Target, an ArsR-type helix-turn-helix protein from Candidatus Pacearchaeota: MKNDNEMNKSLFLEQLGDTPQLRVLDFLIDNHFFDFPITAIAKGSFVSYNSLRKFFPSMINSGVVAITRRIGKSDYYRLNINHLFVKNLMRLDWSLALSGGKNNSTDEIPVLA

Starting binder, a 66-residue minibinder: MTLEELLKELRSSRRGRRVVKIPGQVVKFILLEKGQLYARIYDQKTDEESARFVSREEAERLLAQQ

A model of the two together, with the target as the first chain:
Amino acid sequence: MKNDNEMNKSLFLEQLGDTPQLRVLDFLIDNHFFDFPITAIAKGSFVSYNSLRKFFPSMINSGVVAITRRIGKSDYYRLNINHLFVKNLMRLDWSLALSGGKNNSTDEIPVLA
Amino acid sequence: MTLEELLKELRSSRRGRRVVKIPGQVVKFILLEKGQLYARIYDQKTDEESARFVSREEAERLLAQQ
């Protein structure tokens, strides 16, 4: 009953590539107002916990992801929207959304010529 | 698009999101697990974004600006 190739892939992943790292960034960008424990990030990104563990510390160490609070033994994380890399990435995400219909439609919408 | 078309598309999506353009703004609609509708809105004039929960009535008003 699984359909891993569901429609509605993000333009972000379609244009930049569908990798575990980019899946996590895509999720955190769309949900940047909320924080999450690592397990929820893995679930929401459709990335295995084991895969996420391999690169998530790098995102924290670089400041791309920030620890926001601790509840019990769980740390919660959020995209750091004050980080220059993150700001540029979010602008890129918006520019992809914006450009999808701003062209003269010569490249994006087939013209039946 | 209509609100009905938006909700149908959001419910069929694994991530439940849809991008809509209106004059001067880009809106990402996101359907959360509990059925709440959430919108990220980018304002082209101010180069700023905001986000809020939206009622179906509010979503309908946004969609009417298309």
């Amino acid at each position: 009953m699984k359909n891993d190739n569901e429609m509605n892939k993000s333009l972000f992943l379609e244009q930049l590539g569908d990798t575990p790292q980019l899946r996590v960034l895509d999720f955190l960008i769309d949900n940047h107002f909320f924080d999450f424990p690592i397990t929820a990030i893995a679930k929401g990104s459709f990335v295995s916990y084991n895969s996420l563990r391999k690169f998530f510390p790098s995102m924290i160490n670089s400041g791309v992801v920030a620890i926001t609070r601790r509840i019990g033994k769980s740390d919660y994380y959020r995209l750091n929207i004050n980080h220059l890399f993150v700001k540029n990435l979010m602008r890129l995400d918006w520019s992809l959304a914006l450009s999808g219909g701003k062209n003269n439609s010569t490249d994006e919408i087939p013209v039946l010529a | 698009m209509t609100l009905e078309e938006l909700l149908k598309e959001l419910r069929s999506s694994r991530r439940g999101r849809r991008v809509v353009k209106i004059p001067g703004q880009v809106v990402k609609f996101i359907l959360l697990e509990k059925g709440q509708l959430y919108a990220r809105i980018y304002d082209q004039k101010t180069d700023e974004e905001s986000a809020r929960f939206v009622s179906r009535e509010e979503a309908e008003r946004l969609l009417a600006q298309q």

The binder lays a four-stranded sheet against the target's helical residues Asp26, Asp30, Arg91, Asp93, Trp94, Ala97 and Leu98, and its loop residues His32, Phe33, Phe34 and Phe46. All structures and all changes in binding described here are computed, not measured. Each step edits the reference, meaning the best design so far.

Step 1 combines R14L, R40V, E49V and F53D. Binder Arg40 forms salt bridges with target Asp30 and Asp93, Glu49 hydrogen-bonds to target His32 and Trp94, and Arg14 and Phe53 rest on target Phe46 and Phe34, respectively. Predicted binding is reduced. The model cannot place this binder reliably, so its contacts are unknown, though stripping out so many interactions together is a plausible cause.

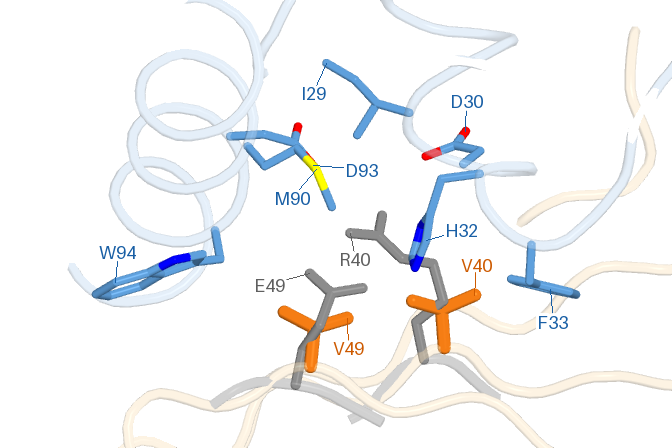
R40V and E49V near target Asp30, His32, Asp93 and Trp94, with old side chains gray, new ones orange and target residues blue. Each close-up shows one of several predicted models, with close polar atoms joined by dashes; a bond that most other predictions lack is treated as absent in the text.

Step 2 makes R17V, V19L, K21R and V26L. Binder Arg17 pairs with target Asp26 and Asp30, Val19 touches target Ala97, Lys21 hydrogen-bonds to the target's Leu98 backbone, and Val26 lies on target Trp94 and Leu98. The calculation favors the set, which becomes the reference. In a shifted pose, Val17 packs on target Asp30, which gains binder Arg15 as a salt-bridge partner. Leu19 and Leu26 both touch target Ala97, and Arg21 bonds to its backbone. The leucines may cover this nonpolar patch better, but no edit can be credited alone.

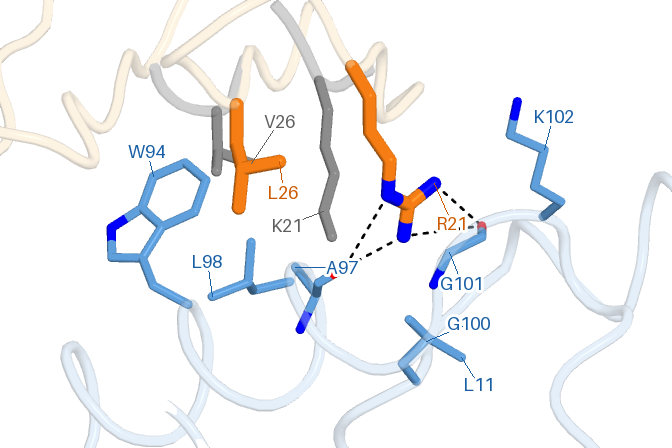
K21R and V26L beside target Trp94, Ala97, Leu98 and Gly101.

Step 3, Y42I, replaces a strand 3 tyrosine that packs on target Trp94. Predicted binding is sharply reduced. Ile42 still touches the tryptophan, but the pose moves and binder Arg14 approaches the like-charged target Arg23. A branched aliphatic side chain probably fits the indole less well than a flat ring does.

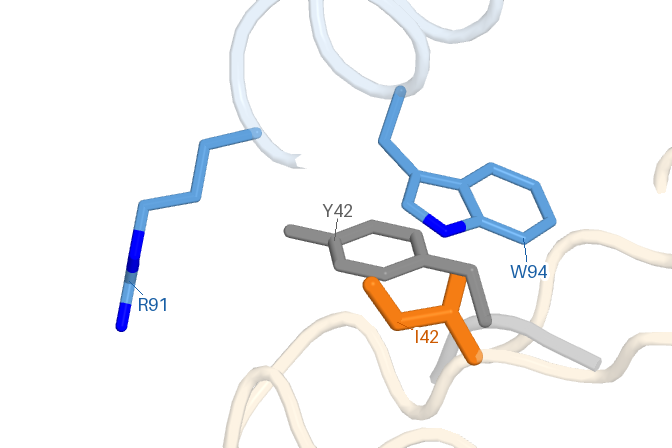
Y42I with target Arg91 and Trp94.

Step 4 is E49Y, at a strand 4 glutamate that touches and hydrogen-bonds to target Trp94. The calculation disfavors it. Tyr49 packs on target Arg91 and Trp94 without that bond, suggesting that extra bulk does not replace a well-placed acceptor.

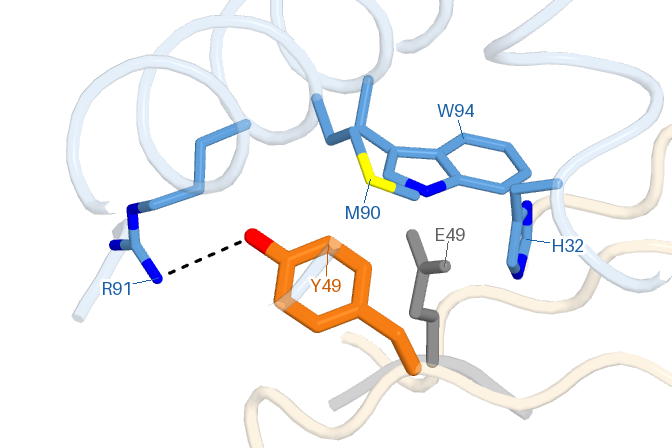
E49Y among target His32, Arg91 and Trp94.

Step 5 brings R18T, R21N, L26F and I41L. Binder Arg21 bonds to the target's Ala97 backbone and Leu26 covers target Trp94, Ala97 and Leu98, while Arg18 and Ile41 only graze the target. The result is reduced predicted binding. The pose shifts, Thr18 and Asn21 make no lasting contact, and Phe26 keeps the leucine's partners. Its larger ring may fit poorly, but that edit is not isolated.

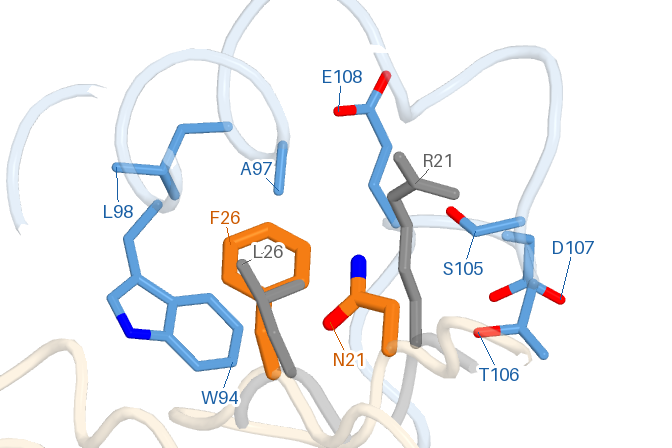
R21N and L26F near target Trp94, Ala97 and Leu98.

Step 6, A51P, changes a strand 4 alanine that just brushes target His32. Predicted binding is improved, and the proline is carried forward. Pro51 packs on target His32 and Phe33, and binder Glu49 also settles against that histidine. Proline often nestles against aromatic rings, and its rigidity may help too.

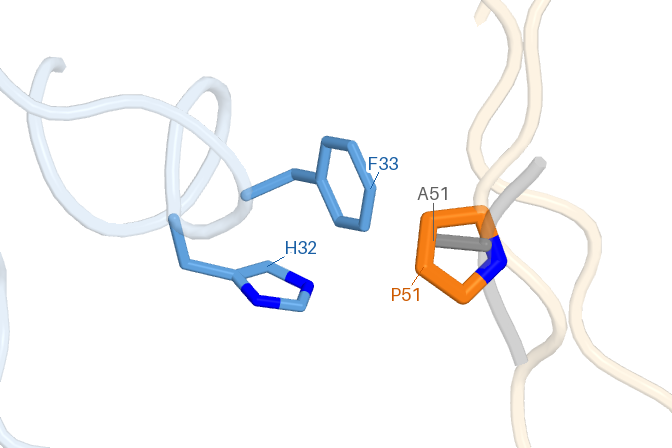
A51P next to target His32 and Phe33.

Step 7 pairs Y38F with D47E. Binder Tyr38 lies on target Phe33 and Phe34, and Asp47 forms a salt bridge with target Arg91. The pair is favored by the calculation and joins the reference. Both new residues keep these partners. As the pose adjusts, binder Arg40 gains a hydrogen bond to the target's Ile29 backbone and loses its bridge to target Asp93. Removing a hydroxyl beside nonpolar rings could help, as could a longer acid.

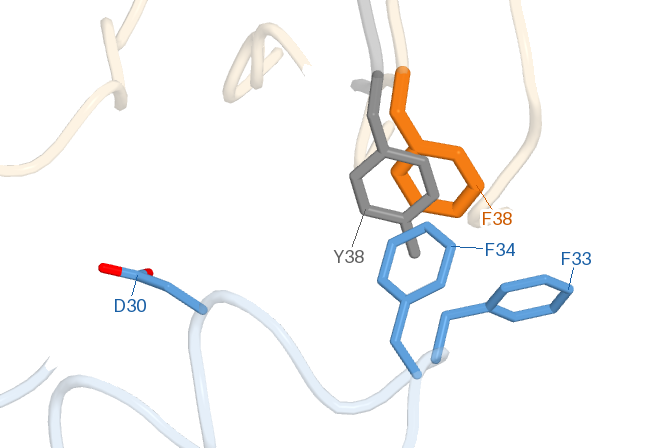
Y38F with target Asp30, Phe33 and Phe34.

Step 8 introduces V20F, E47A, P51F and F53Y. Binder Glu47 pairs with target Arg91, Pro51 sits on target His32 and Phe33, Phe53 meets target Phe34, and Val20 has no regular partner. The calculation strongly disfavors this combination. The pose shifts, Ala47 loses the salt bridge and Tyr53 nearly leaves target Phe34, while Phe51 keeps the proline's partners. Either loss could contribute.

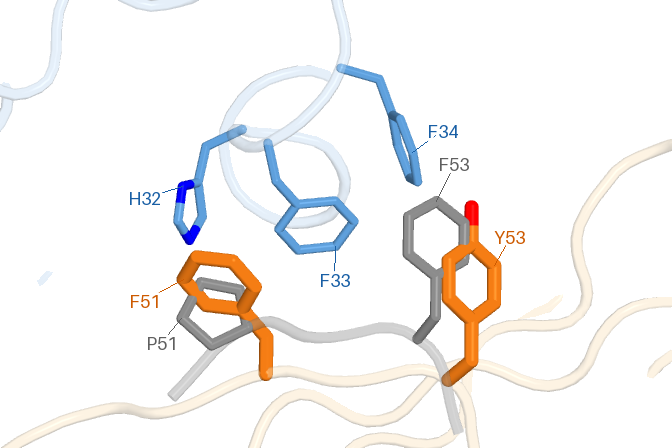
P51F and F53Y by target His32, Phe33 and Phe34.

Step 9 makes L32M and E57A. Binder Leu32 packs on target Phe34, whereas Glu57 lies outside the interface. Predicted binding is essentially unchanged, so the reference stands. Met32 touches the same ring, and a flexible nonpolar side chain appears to be enough.

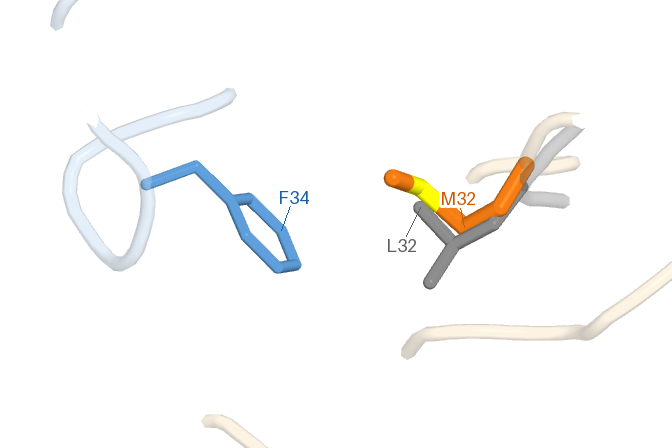
L32M beside target Phe34.

Step 10 combines S12D, V20Q, R40S and E47A. Binder Arg40 contacts target Ile29, Asp30, His32 and Trp94, and Glu47 pairs with target Arg91; Ser12 and Val20 make no consistent contact. Predicted binding is greatly reduced. In the altered pose, Ser40 touches only target Phe33, and the salt bridges from both positions are gone. The arginine's many interactions make it a likely factor, although its effect cannot be separated.

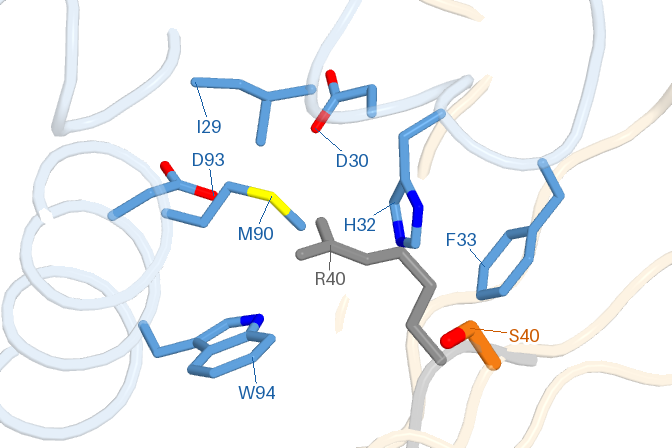
R40S amid target Ile29, Asp30, His32, Phe33 and Trp94.

Step 11 is R21V, at the strand 1 arginine bonded to the target's Ala97 backbone. The calculation shows no clear preference, and arginine stays. Val21 rests on target Gly101 in a shifted pose, so the hydrogen bond seems dispensable.

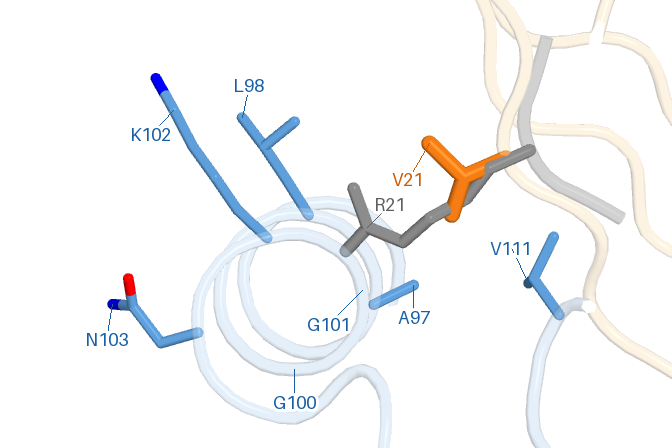
R21V near target Ala97, Leu98 and Gly101.

Step 12 makes L7E, R14A, Q44I and K45A. Binder Arg14 touches target Phe46 and Gln44 touches target Leu98; Leu7 and Lys45 have no steady partners. Predicted binding stays about level, and the edits are not kept. Ala14 and Ile44 retain those contacts despite a pose shift, suggesting that these loop positions are permissive.

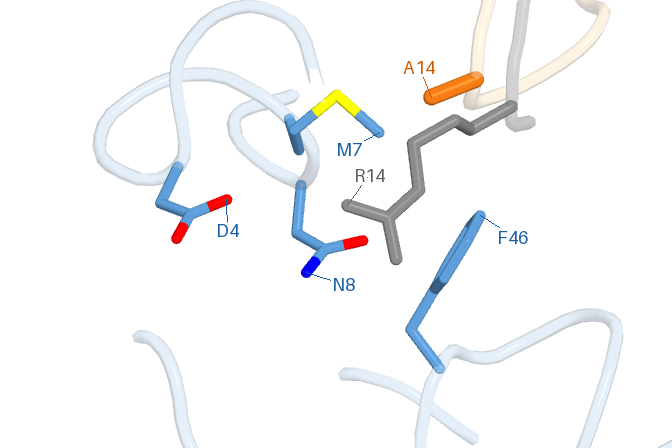
R14A with target Met7, Asn8 and Phe46.

Step 13, Y42Q, returns to the binder tyrosine lying on target Trp94. It is disfavored by the calculation. Gln42 still reaches the indole, but the pose changes and binder Gln44 leaves target Leu98. As with isoleucine, contact alone apparently cannot stand in for the aromatic ring.

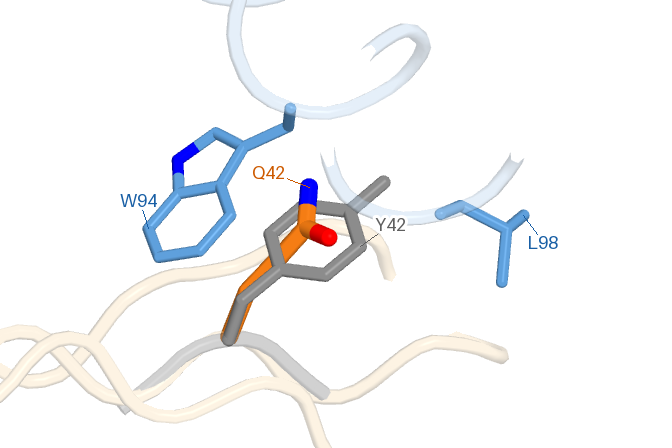
Y42Q beside target Trp94 and Leu98.

Step 14 is I30P, at a strand 2 isoleucine that only skims target Asp30 and Asn31. Predicted binding is reduced by a wide margin. Pro30 touches target Asp30, but the binder shifts: its Arg15 and Lys28 lose their bridges to that aspartate, and its Leu32 leaves target Phe34. Proline lacks a backbone NH and may distort this strand.

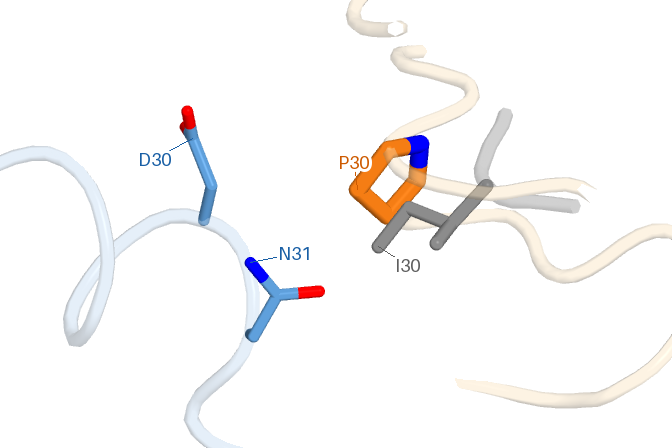
I30P against target Asp30 and Asn31.

Step 15 pairs L19R with F38S. Binder Leu19 packs on target Ala97, and Phe38 on target Phe33 and Phe34. The calculation disfavors the pair. In a new pose, Arg19 hydrogen-bonds to the backbone of target Glu6, Met7 and Lys9, while Ser38 loses target Phe33. The added bonds near the target's probably flexible N-terminus may not repay the lost aromatic packing.

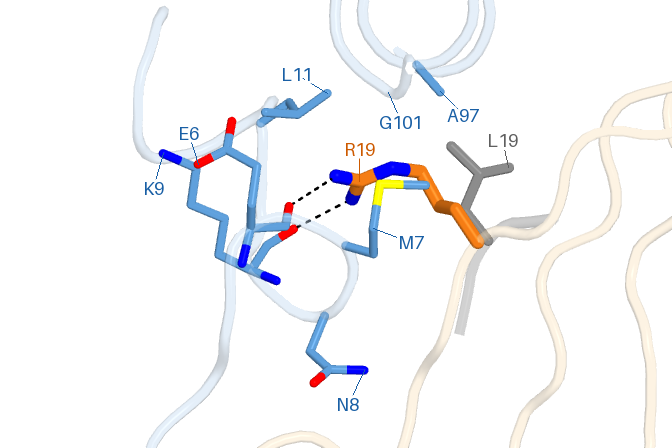
L19R near target Glu6, Met7, Lys9, Leu11 and Ala97.

Step 16 makes I30W and E49V. Binder Ile30 is in marginal contact with target Asp30 and Asn31, and Glu49 hydrogen-bonds to target His32 and Trp94. A large reduction in predicted binding follows. Trp30 presses on target Asp30 and bonds to its backbone, binder Arg40 loses that aspartate as the pose moves, and Val49 makes neither of the glutamate's bonds. Crowding and lost polar contacts may both contribute.

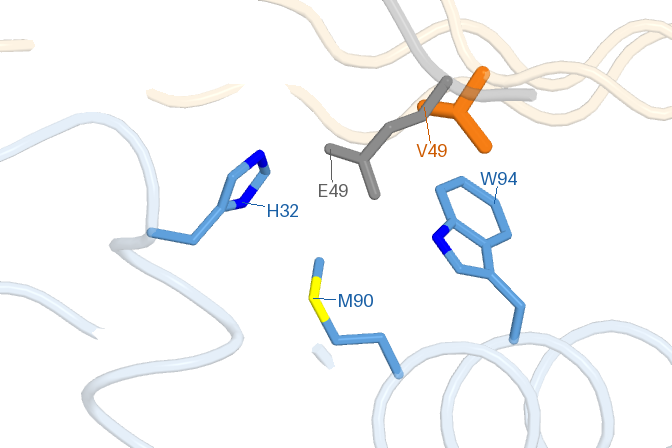
E49V with target His32, Met90 and Trp94.

Step 17, E9R, reverses the charge of a helix 1 residue touching target Met7. Predicted binding is about the same, leaving the reference in place. The pose shifts and Arg9 finds no stable partner, so this peripheral contact seems to matter little.

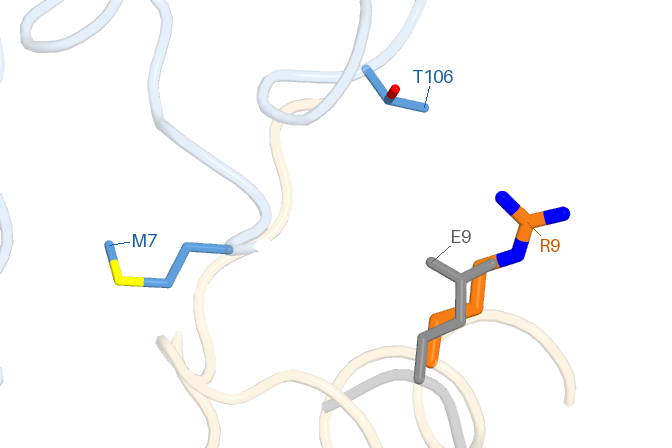
E9R near target Met7 and Thr106.

The best design carries R17V, V19L, K21R, V26L, Y38F, D47E and A51P. Its interface is modelled with confidence, and its predicted binding is much improved over the start.

Final binder: MTLEELLKELRSSRRGVRLVRIPGQLVKFILLEKGQLFARIYDQKTEEESPRFVSREEAERLLAQQ

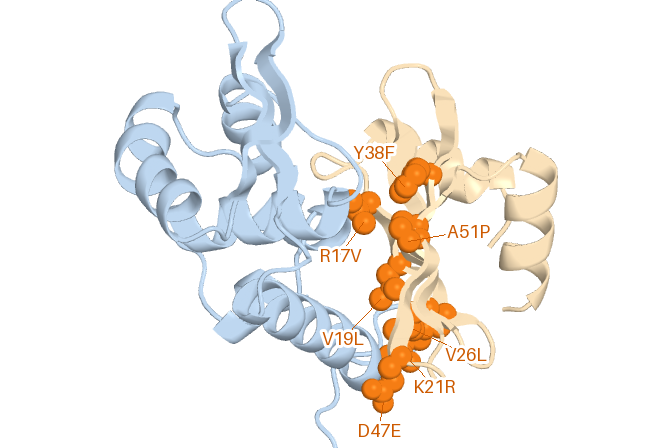
The whole final complex, with the target pale blue, the binder pale orange and side chains that differ from the start as orange spheres.

The predictions favor a binder that covers two nonpolar patches and matches the charges around them. On the target's Trp94, Ala97 and Leu98, they favor binder Tyr42, supported by leucines at 19 and 26. On the target's His32, Phe33 and Phe34, they favor binder Pro51, phenylalanines at 38 and 53, and leucine or methionine at 32. Binder Arg15, Lys28 and Arg40 supply positive charge to the target's aspartates, especially Asp30. Binder Glu49 hydrogen-bonds to target His32 and Trp94, and Glu47 pairs with target Arg91.

Single edits give the clearest support to Tyr42, Glu49 and Pro51; the other preferences rest on grouped edits or modelled contacts. Binder positions 9, 14, 21 and 44 look tolerant. The predictions argue against replacing the ring at 42 with isoleucine or glutamine, giving up the acceptor at 49, or putting proline at 30. With less certainty, they also disfavor tryptophan at 30 and small side chains at 38, 40 and 47.